# Nanobody replacements at the MazF interface

Target, the bacterial mRNA interferase MazF: MVKRGDIISAVLPGDYGKPRPVLVVQSDLFDQHPSVTVLPITSHMVDAPLFRLSLDPERTGLNRPSQVMIDKATTIARKRLVQPIGRMPEDDMLRLNRLLAVFMGIVT

Starting nanobody, numbered sequentially rather than by an antibody scheme: QVQLVESGGGLVQVGGSLRLSCVVSGSFNPNYSLGWYRQAPGKRREMVADIIVLGLTLYAGSVKGRFTISRDNAKKTSYLQMNNVKPEDTGVYYCRLDAPGPYWGQGTQVTVSS

In silico complex, binder last:
């Protein structure tokens, strides 16, 4: 069962069928919903601390230094999830939750 | 070329206080995550405290109310004020910067004795 905090490869719209890592951010309370909301993960590193959270490969199961894209939340059909990669460390999820809440205007 | 140098570790008695410092050399942005981790013998490295974008602070539950993270952006320095220390606070303390990508210091030992 896919859970919030899972890192899974997925085929996103506009990626031409190539899987890329995504972070599941949808609440587990909604695990029966046919869609899932995710944040893309990219190895294209940019200096944008308001919109990017850097991840360690050795702690996440990713094969190179990567960043979560806070500003690119995407809702996709669950069938677009392909293969498990790993799971976000708890400390990184605390940072993510705070950054996402700021980006979404929930907190300041 | 970012380097992090921790200092201020040592022996401290239970209930005592200690202040750790971490100096960043190289590129620095006040919105970079700059924080502290610790590793006890036989355990994995765990977050203790962090200052992230917009100056937002995060603390591990085990240190909340006892430890205070702060930083001086002009000196590129992070501080961890450790008050009312307990034996379980013993470990190697590491400073971490996301600039972008994680950078780690070499660590400073904190030993809490009774």
């Amino acid at each position: 069962m896919v859970k919030r905090g899972d890192i899974i490869s997925a085929v996103l719209p506009g990626d031409y069928g190539k899987p890329r890592p995504v972070l599941v951010v949808q609440s587990d309370l909604f695990d029966q919903h046919p869609s899932v909301t995710v944040l893309p993960i990219t190895s294209h590193m940019v200096d944008a601390p308001l919109f990017r959270l850097s991840l360690d490969p050795e702690r996440t199961g990713l094969n190179r230094p990567s960043q979560v894209m806070i500003d690119k939340a995407t809702t996709i059909a669950r069938k677009r999830l392909v293969q498990p990669i790993g799971r976000m460390p708890e400390d990184d999820m605390l940072r993510l939750n705070r950054l996402l809440a700021v980006f979404m205007g929930i907190v300041t | 070329q970012v380097q992090l140098v921790e200092s201020g570790g040592g022996l401290v008695q239970v209930g005592g206080s200690l202040r750790l410092s971490c100096v960043v050399s190289g590129s620095f942005n006040p919105n970079y995550s700059l924080g502290w981790y610790r590793q006890a013998p036989g355990k994995r490295r765990e977050m203790v405290a962090d200052i992230i974008v917009l100056g937002l602070t995060l603390y591990a539950g085990s240190v909340k109310g006892r430890f205070t993270i702060s930083r001086d952006n002009a000196k590129k320095t992070s501080y961890l004020q450790m008050n009312n220390v307990k034996p379980e606070d013993t470990g190697v303390y590491y400073c971490r910067l996301d600039a972008p990508g994680p950078y780690w210091g070499q660590g400073t030992q904190v030993t809490v004795s009774s």

All structures and binding outcomes described here were computed, not measured.

## The base of CDR3 and the neighbouring loops

The nanobody replacement R96Y ranked better than the starting design. In CDR3, R96 had placed a positive charge close to MazF R95, whereas the neutral tyrosine only grazed that residue. Relief of charge repulsion probably contributed. This mutant became the baseline, the best design so far, on which further replacements were made and judged.

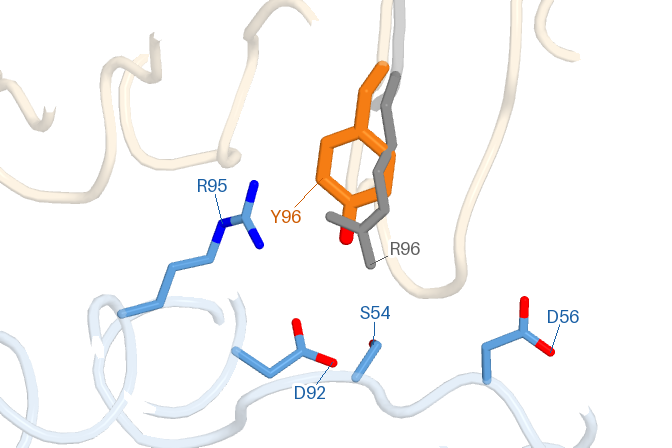
R96Y is shown with MazF S54, D56, D92 and R95, with the old side chain gray, the new one orange and target residues blue. Dashes in these pictures mark polar contacts in a single prediction; the text follows the consensus of the predictions, so the two can differ.

V53L+L58V+G101P was predicted to diminish binding sharply. In the baseline, CDR2 residue V53 lay against MazF P49, L50 and L99, and L58 against MazF R95 and R98, while the backbone of CDR3 residue G101 hydrogen-bonded to MazF S54. The mutant could not be placed reliably on the target, and no single replacement could be blamed.

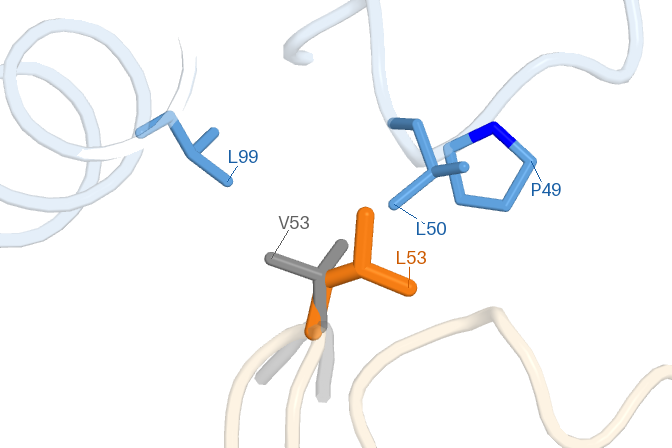
V53L is overlaid on the baseline pose beside MazF P49, L50 and L99.

Y96L ranked far worse than the baseline. The tyrosine had made only marginal contact with MazF R95, yet with leucine no dependable binding pose emerged. Removing the positive charge was therefore apparently not enough. The aromatic ring may have supported the local structure, although the contacts did not explain so large a difference.

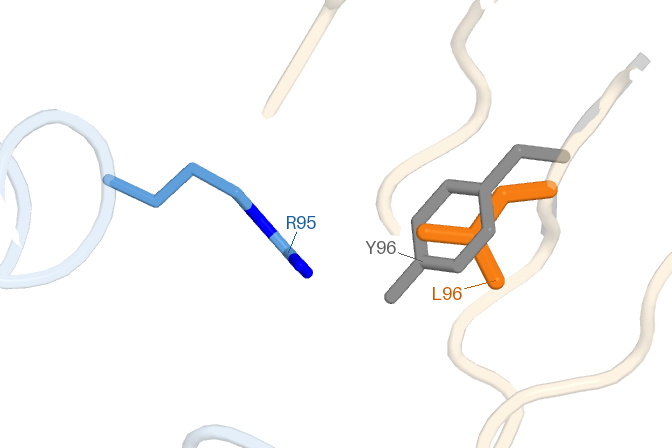
Y96L is shown with MazF R95.

With N31S+D50N+L54I, the modelled interaction became much weaker. N31 in CDR1 had rested on MazF P49, while in CDR2, D50 had formed a salt bridge with MazF R95 and L54 had met MazF L50. Neutral asparagine cannot keep that salt bridge, which is a plausible cost, but the pose was uncertain and D50N was not tested alone.

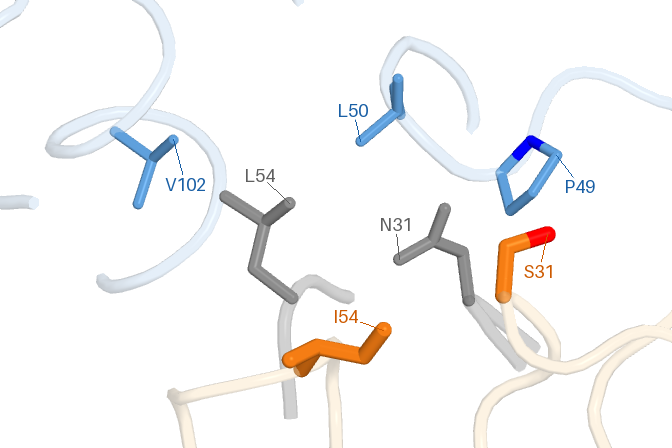
N31S and L54I are superimposed on the baseline pose with MazF P49, L50 and V102.

## The MazF S54 strand and the interface rim

P102H was predicted to boost binding. The CDR3 proline had made no consistent target contact in the baseline. Histidine lay along MazF S54, L55 and D56 and hydrogen-bonded to both D56 and the S54 backbone. Its flat, polar ring seemed well suited to a strand with an available backbone group. The baseline now carried R96Y+P102H.

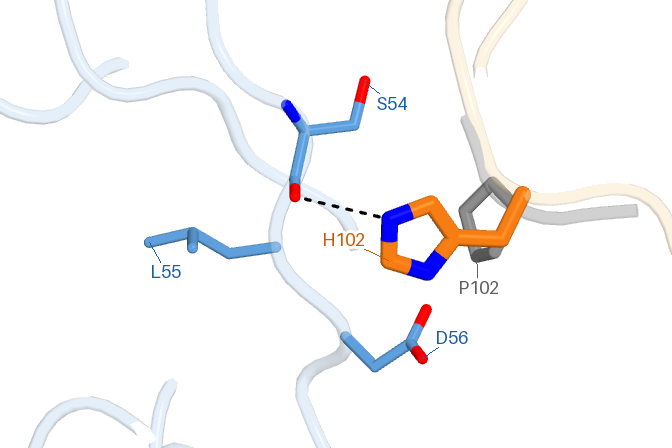
P102H is shown with MazF S54, L55 and D56.

L54F+Y96V+G101D ranked far below this new baseline. There, nanobody L54 had brushed MazF V102, Y96 had settled against MazF R95, and G101 had kept its backbone bond to MazF S54. The mutant had no trustworthy pose, and the effects of added bulk, a lost ring and a new charge could not be separated.

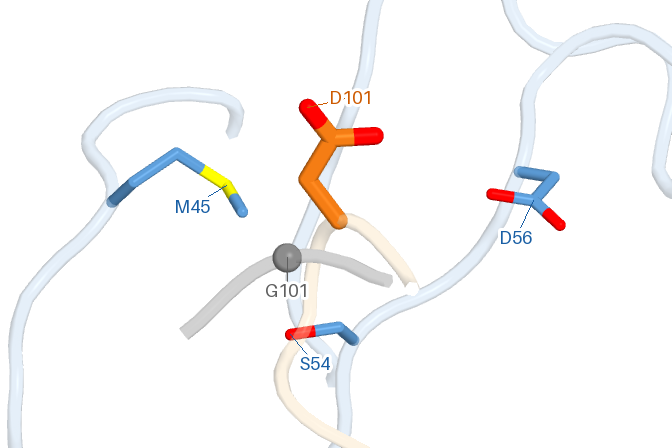
G101D is overlaid on the baseline pose with MazF M45, S54 and D56.

T57S weakened the modelled interaction. The backbone of T57 in CDR2 had hydrogen-bonded to MazF R98, which serine only just reached. Because the bond came from the main chain, the branched threonine may have helped indirectly by holding this segment in shape.

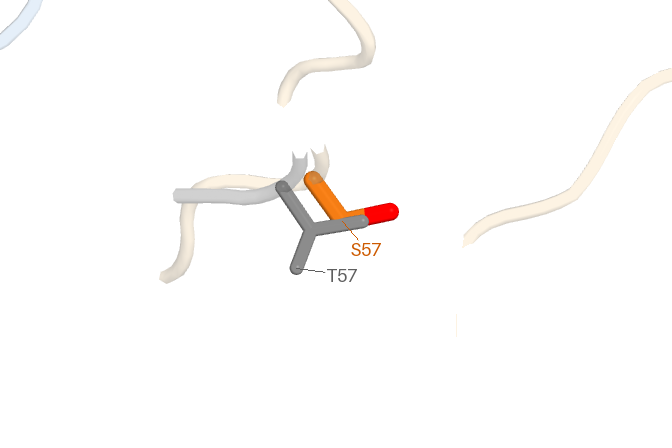
T57S is shown with no MazF residue close enough to be drawn.

N29M was predicted to diminish binding greatly. N29 in CDR1 had only skimmed MazF P49, and methionine found no stable partner. Elsewhere, nanobody N31 and Y32 lost contact with MazF P49, and V53 with MazF L99, although M47, L54 and L56 gained contacts with MazF L94, L50 and R98, respectively. The pattern suggested that a peripheral replacement had shifted how the nanobody sat.

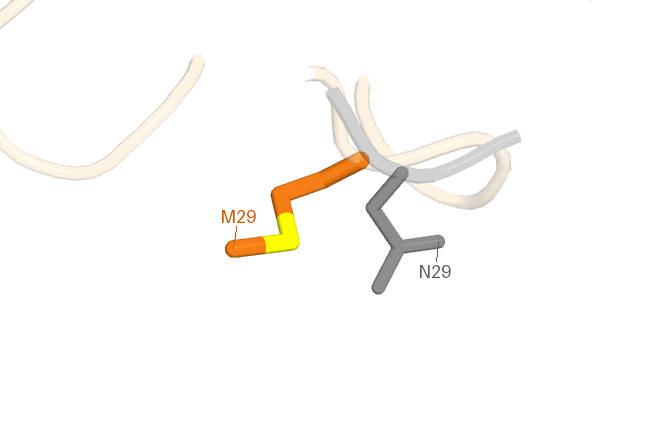
N29M is shown with the baseline nanobody laid onto the mutant pose and no MazF residue near enough to draw.

S33G+T57V+G101R also ranked far worse. Nanobody position 33, in CDR1, lost a faint contact with MazF R95, and position 57 lost its backbone bond to MazF R98. Nanobody R101 merely grazed MazF S54 and P65, with P100 now making a backbone bond to S54 instead. Nanobody D98 lost its packing against S54 and its bond to that residue's backbone. CDR3 appeared to have slipped along the strand, though any of the replacements could have contributed.

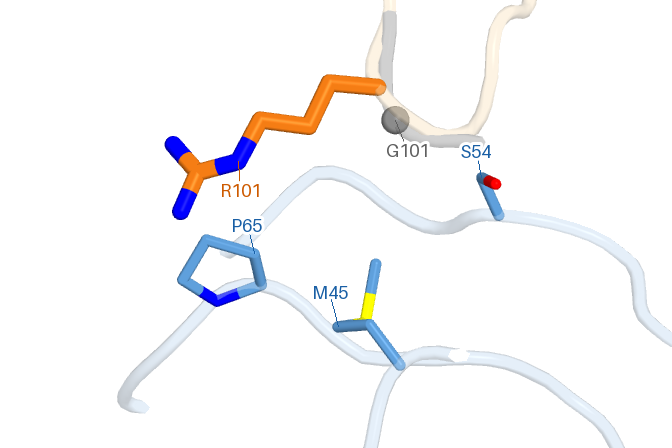
G101R is shown with MazF M45, S54 and P65.

## The MazF helix, D47 loop and adjoining strand

I52K made the modelled interaction much weaker. I52 in CDR2 had lain against MazF R98, and the lysine mutant could not be positioned with confidence. A hydrophobic side chain can rest on the aliphatic stem of an arginine, whereas lysine probably brought repulsion to a helix that already carried R95 and R98.

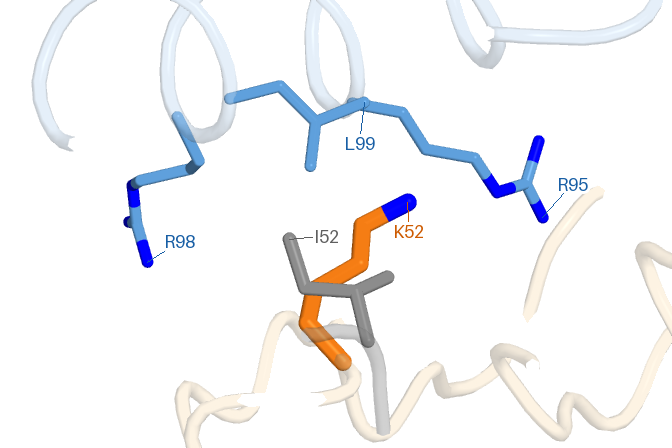
I52K is overlaid on the baseline pose with MazF R95, R98 and L99.

N31F+Y32K+H102A ranked far worse than the baseline. Nanobody N31 and Y32 had both contacted MazF P49, Y32 had hydrogen-bonded to MazF D47, and H102 had engaged MazF S54 through D56. Alanine cannot reproduce the side-chain bonds of histidine, but both loops changed at once and the resulting pose was unreliable.

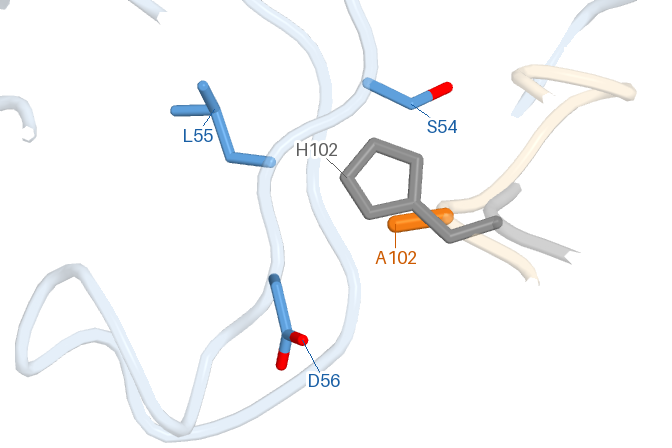
H102A is shown with MazF S54, L55 and D56.

For Y32F+L54F+D98P, binding was predicted to diminish steeply. Nanobody Y32 had bonded to MazF D47, L54 had lightly touched MazF V102, and D98 in CDR3 had bonded to both the backbone and side chain of MazF S54. Phenylalanine and proline lack the polar groups for such bonds, although without a credible pose this explanation remained tentative.

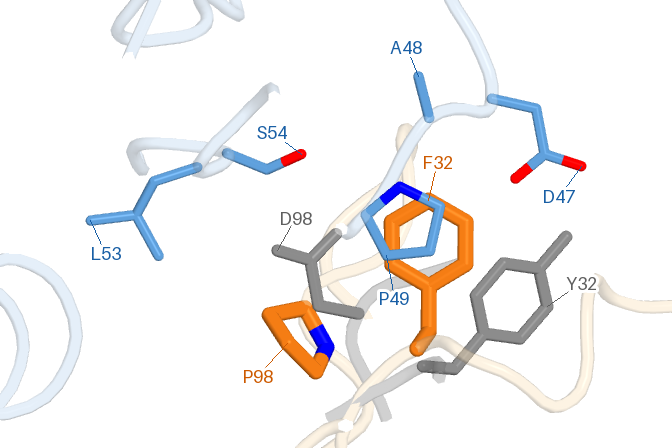
Y32F and D98P are shown with MazF D47, A48, P49, L53 and S54.

T57N+G101W+H102R likewise ranked far worse. All the original residues had made hydrogen bonds: T57 to MazF R98, G101 to MazF S54, and H102 to MazF S54 and D56. Adjacent bulky side chains may have crowded the strand, but the mutant's placement was unresolved.

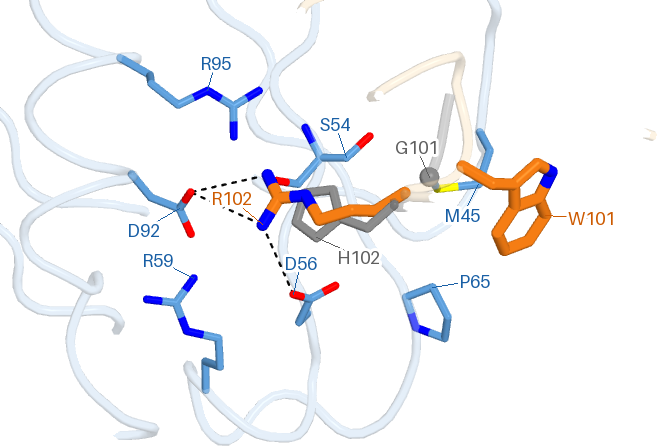
H102R and G101W are shown with MazF residues including S54, D56, R59 and R95.

G101M alone greatly weakened the modelled interaction. Methionine made no lasting target contact, and the backbone bond to MazF S54 passed to nanobody P100. As in the mutant containing G101R, nanobody D98 lost its packing against S54 and its bond to the S54 backbone. Nanobody Y96 also lost its packing against MazF R95. The small size or backbone freedom of glycine was probably needed here, consistent with the poor ranking of every mutant that replaced it.

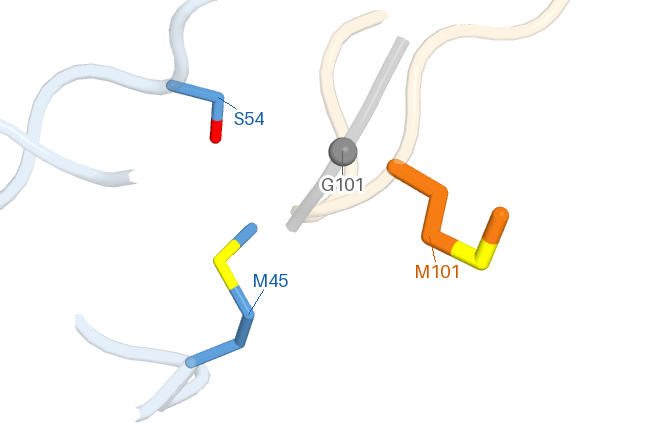
G101M is shown with MazF M45 and S54.

H102V was predicted to diminish binding severely. Valine gave up the histidine's contacts with MazF S54, L55 and D56 and only brushed MazF R95. Farther away, framework residue M47 lost contact with MazF D91, and T57 lost its bond to MazF R98. The histidine's hydrogen bonds thus seemed to help orient the whole nanobody.

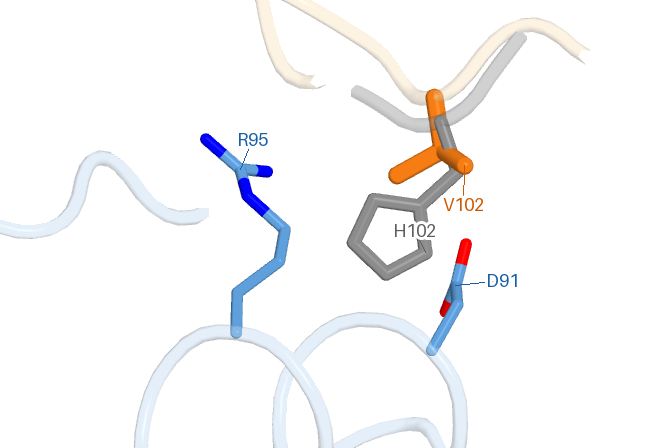
H102V is shown with MazF D91 and R95, with the baseline nanobody laid onto the mutant pose.

## CDR1 position 32 and the CDR2 surface

Y32F on its own ranked far worse. Phenylalanine still lay against MazF D47 and P49, but the hydrogen bond to D47 was gone, and a new contact between nanobody L56 and MazF R98 did not compensate. Since only a hydroxyl group had been removed, the lost bond was the likely cause.

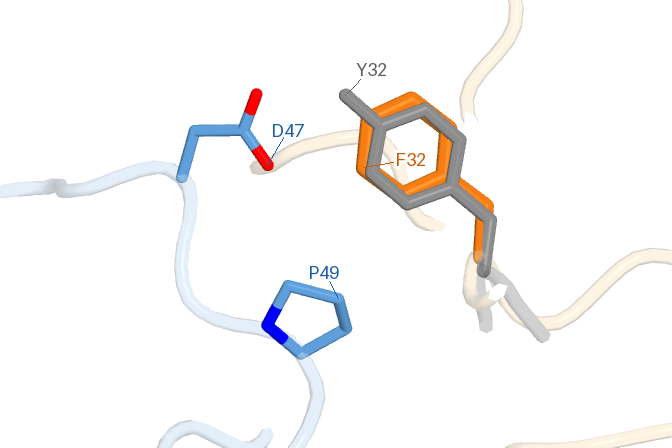
Y32F is shown with MazF D47 and P49.

V53A+L56I+L58I strengthened the modelled interaction. In CDR2, the smaller A53 kept contact with MazF L50 but not L99. I56 rested against MazF R98, where leucine had only skimmed MazF V102 and T108, and position 58 moved from MazF R95 and R98 to L94 and R95. Nanobody L54 regained MazF L50, while I52 drew away from MazF R98. The reshaped hydrophobic surface may have fitted the helix better, though no replacement could be credited individually. All three joined the baseline.

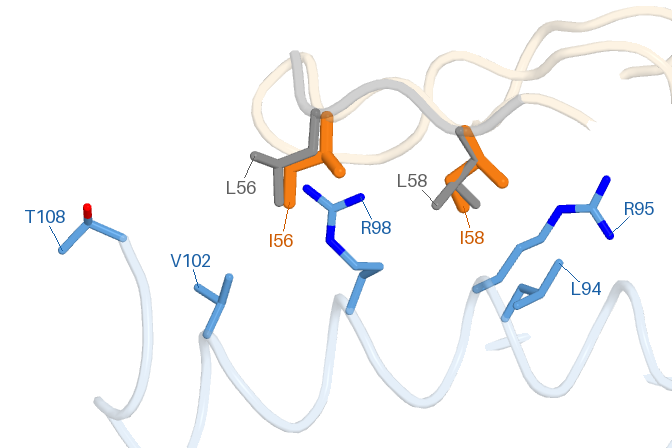
L58I and L56I are shown with MazF L94, R95, R98, V102 and T108.

Y32H ranked about the same as that baseline and was not carried forward. Histidine kept the hydrogen bond to MazF D47 and the contact with P49, though it no longer packed against D47, and nanobody I58 gained contact with MazF R98. Together with Y32F, this suggested that a ring able to bond to D47 mattered more than ring size.

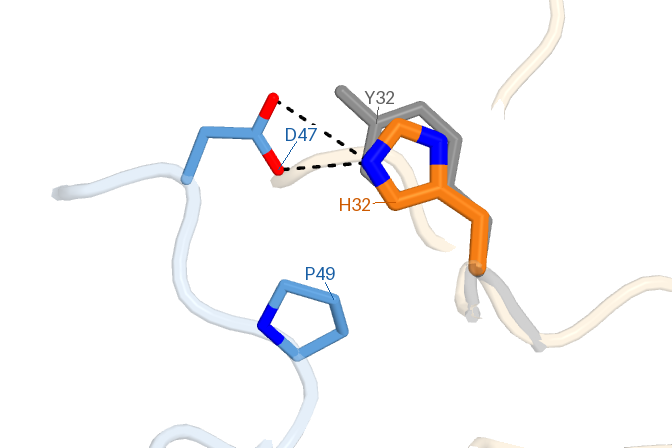
Y32H is shown with MazF D47 and P49.

## The complete interface

The best design carried V53A+L56I+L58I+R96Y+P102H. It ranked far better than the starting nanobody, and its interface was predicted with confidence.

Final sequence: QVQLVESGGGLVQVGGSLRLSCVVSGSFNPNYSLGWYRQAPGKRREMVADIIALGITIYAGSVKGRFTISRDNAKKTSYLQMNNVKPEDTGVYYCYLDAPGHYWGQGTQVTVSS

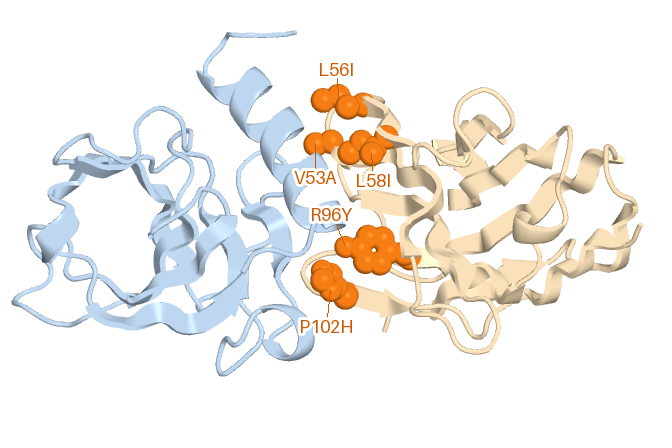
The final complex is shown with MazF pale blue, the nanobody pale orange and the side chains that differ from the start as orange spheres.

Along the MazF strand around S54, the predictions favored a hydrogen-bonding CDR3 with aspartate at 98, glycine at 101 and histidine at 102, and with P100 resting on nearby MazF V46 and D47. At the MazF D47–P49 loop, they favored a ring that can donate a hydrogen bond, tyrosine or histidine, at nanobody position 32.

Against the MazF helix and neighbouring L50, the preferred nanobody surface was aliphatic at positions 52, 53, 54, 56 and 58, with threonine at 57 bonding through its backbone to MazF R98. MazF R95 was met by an acidic D50, a hydrogen-bonding framework Y37 and a neutral, aromatic Y96. The predictions argued against positive charge at nanobody position 52 or 96, leucine at 96, methionine at 29, serine at 57, a larger residue at 101, and side chains unable to hydrogen-bond at 32 or 102.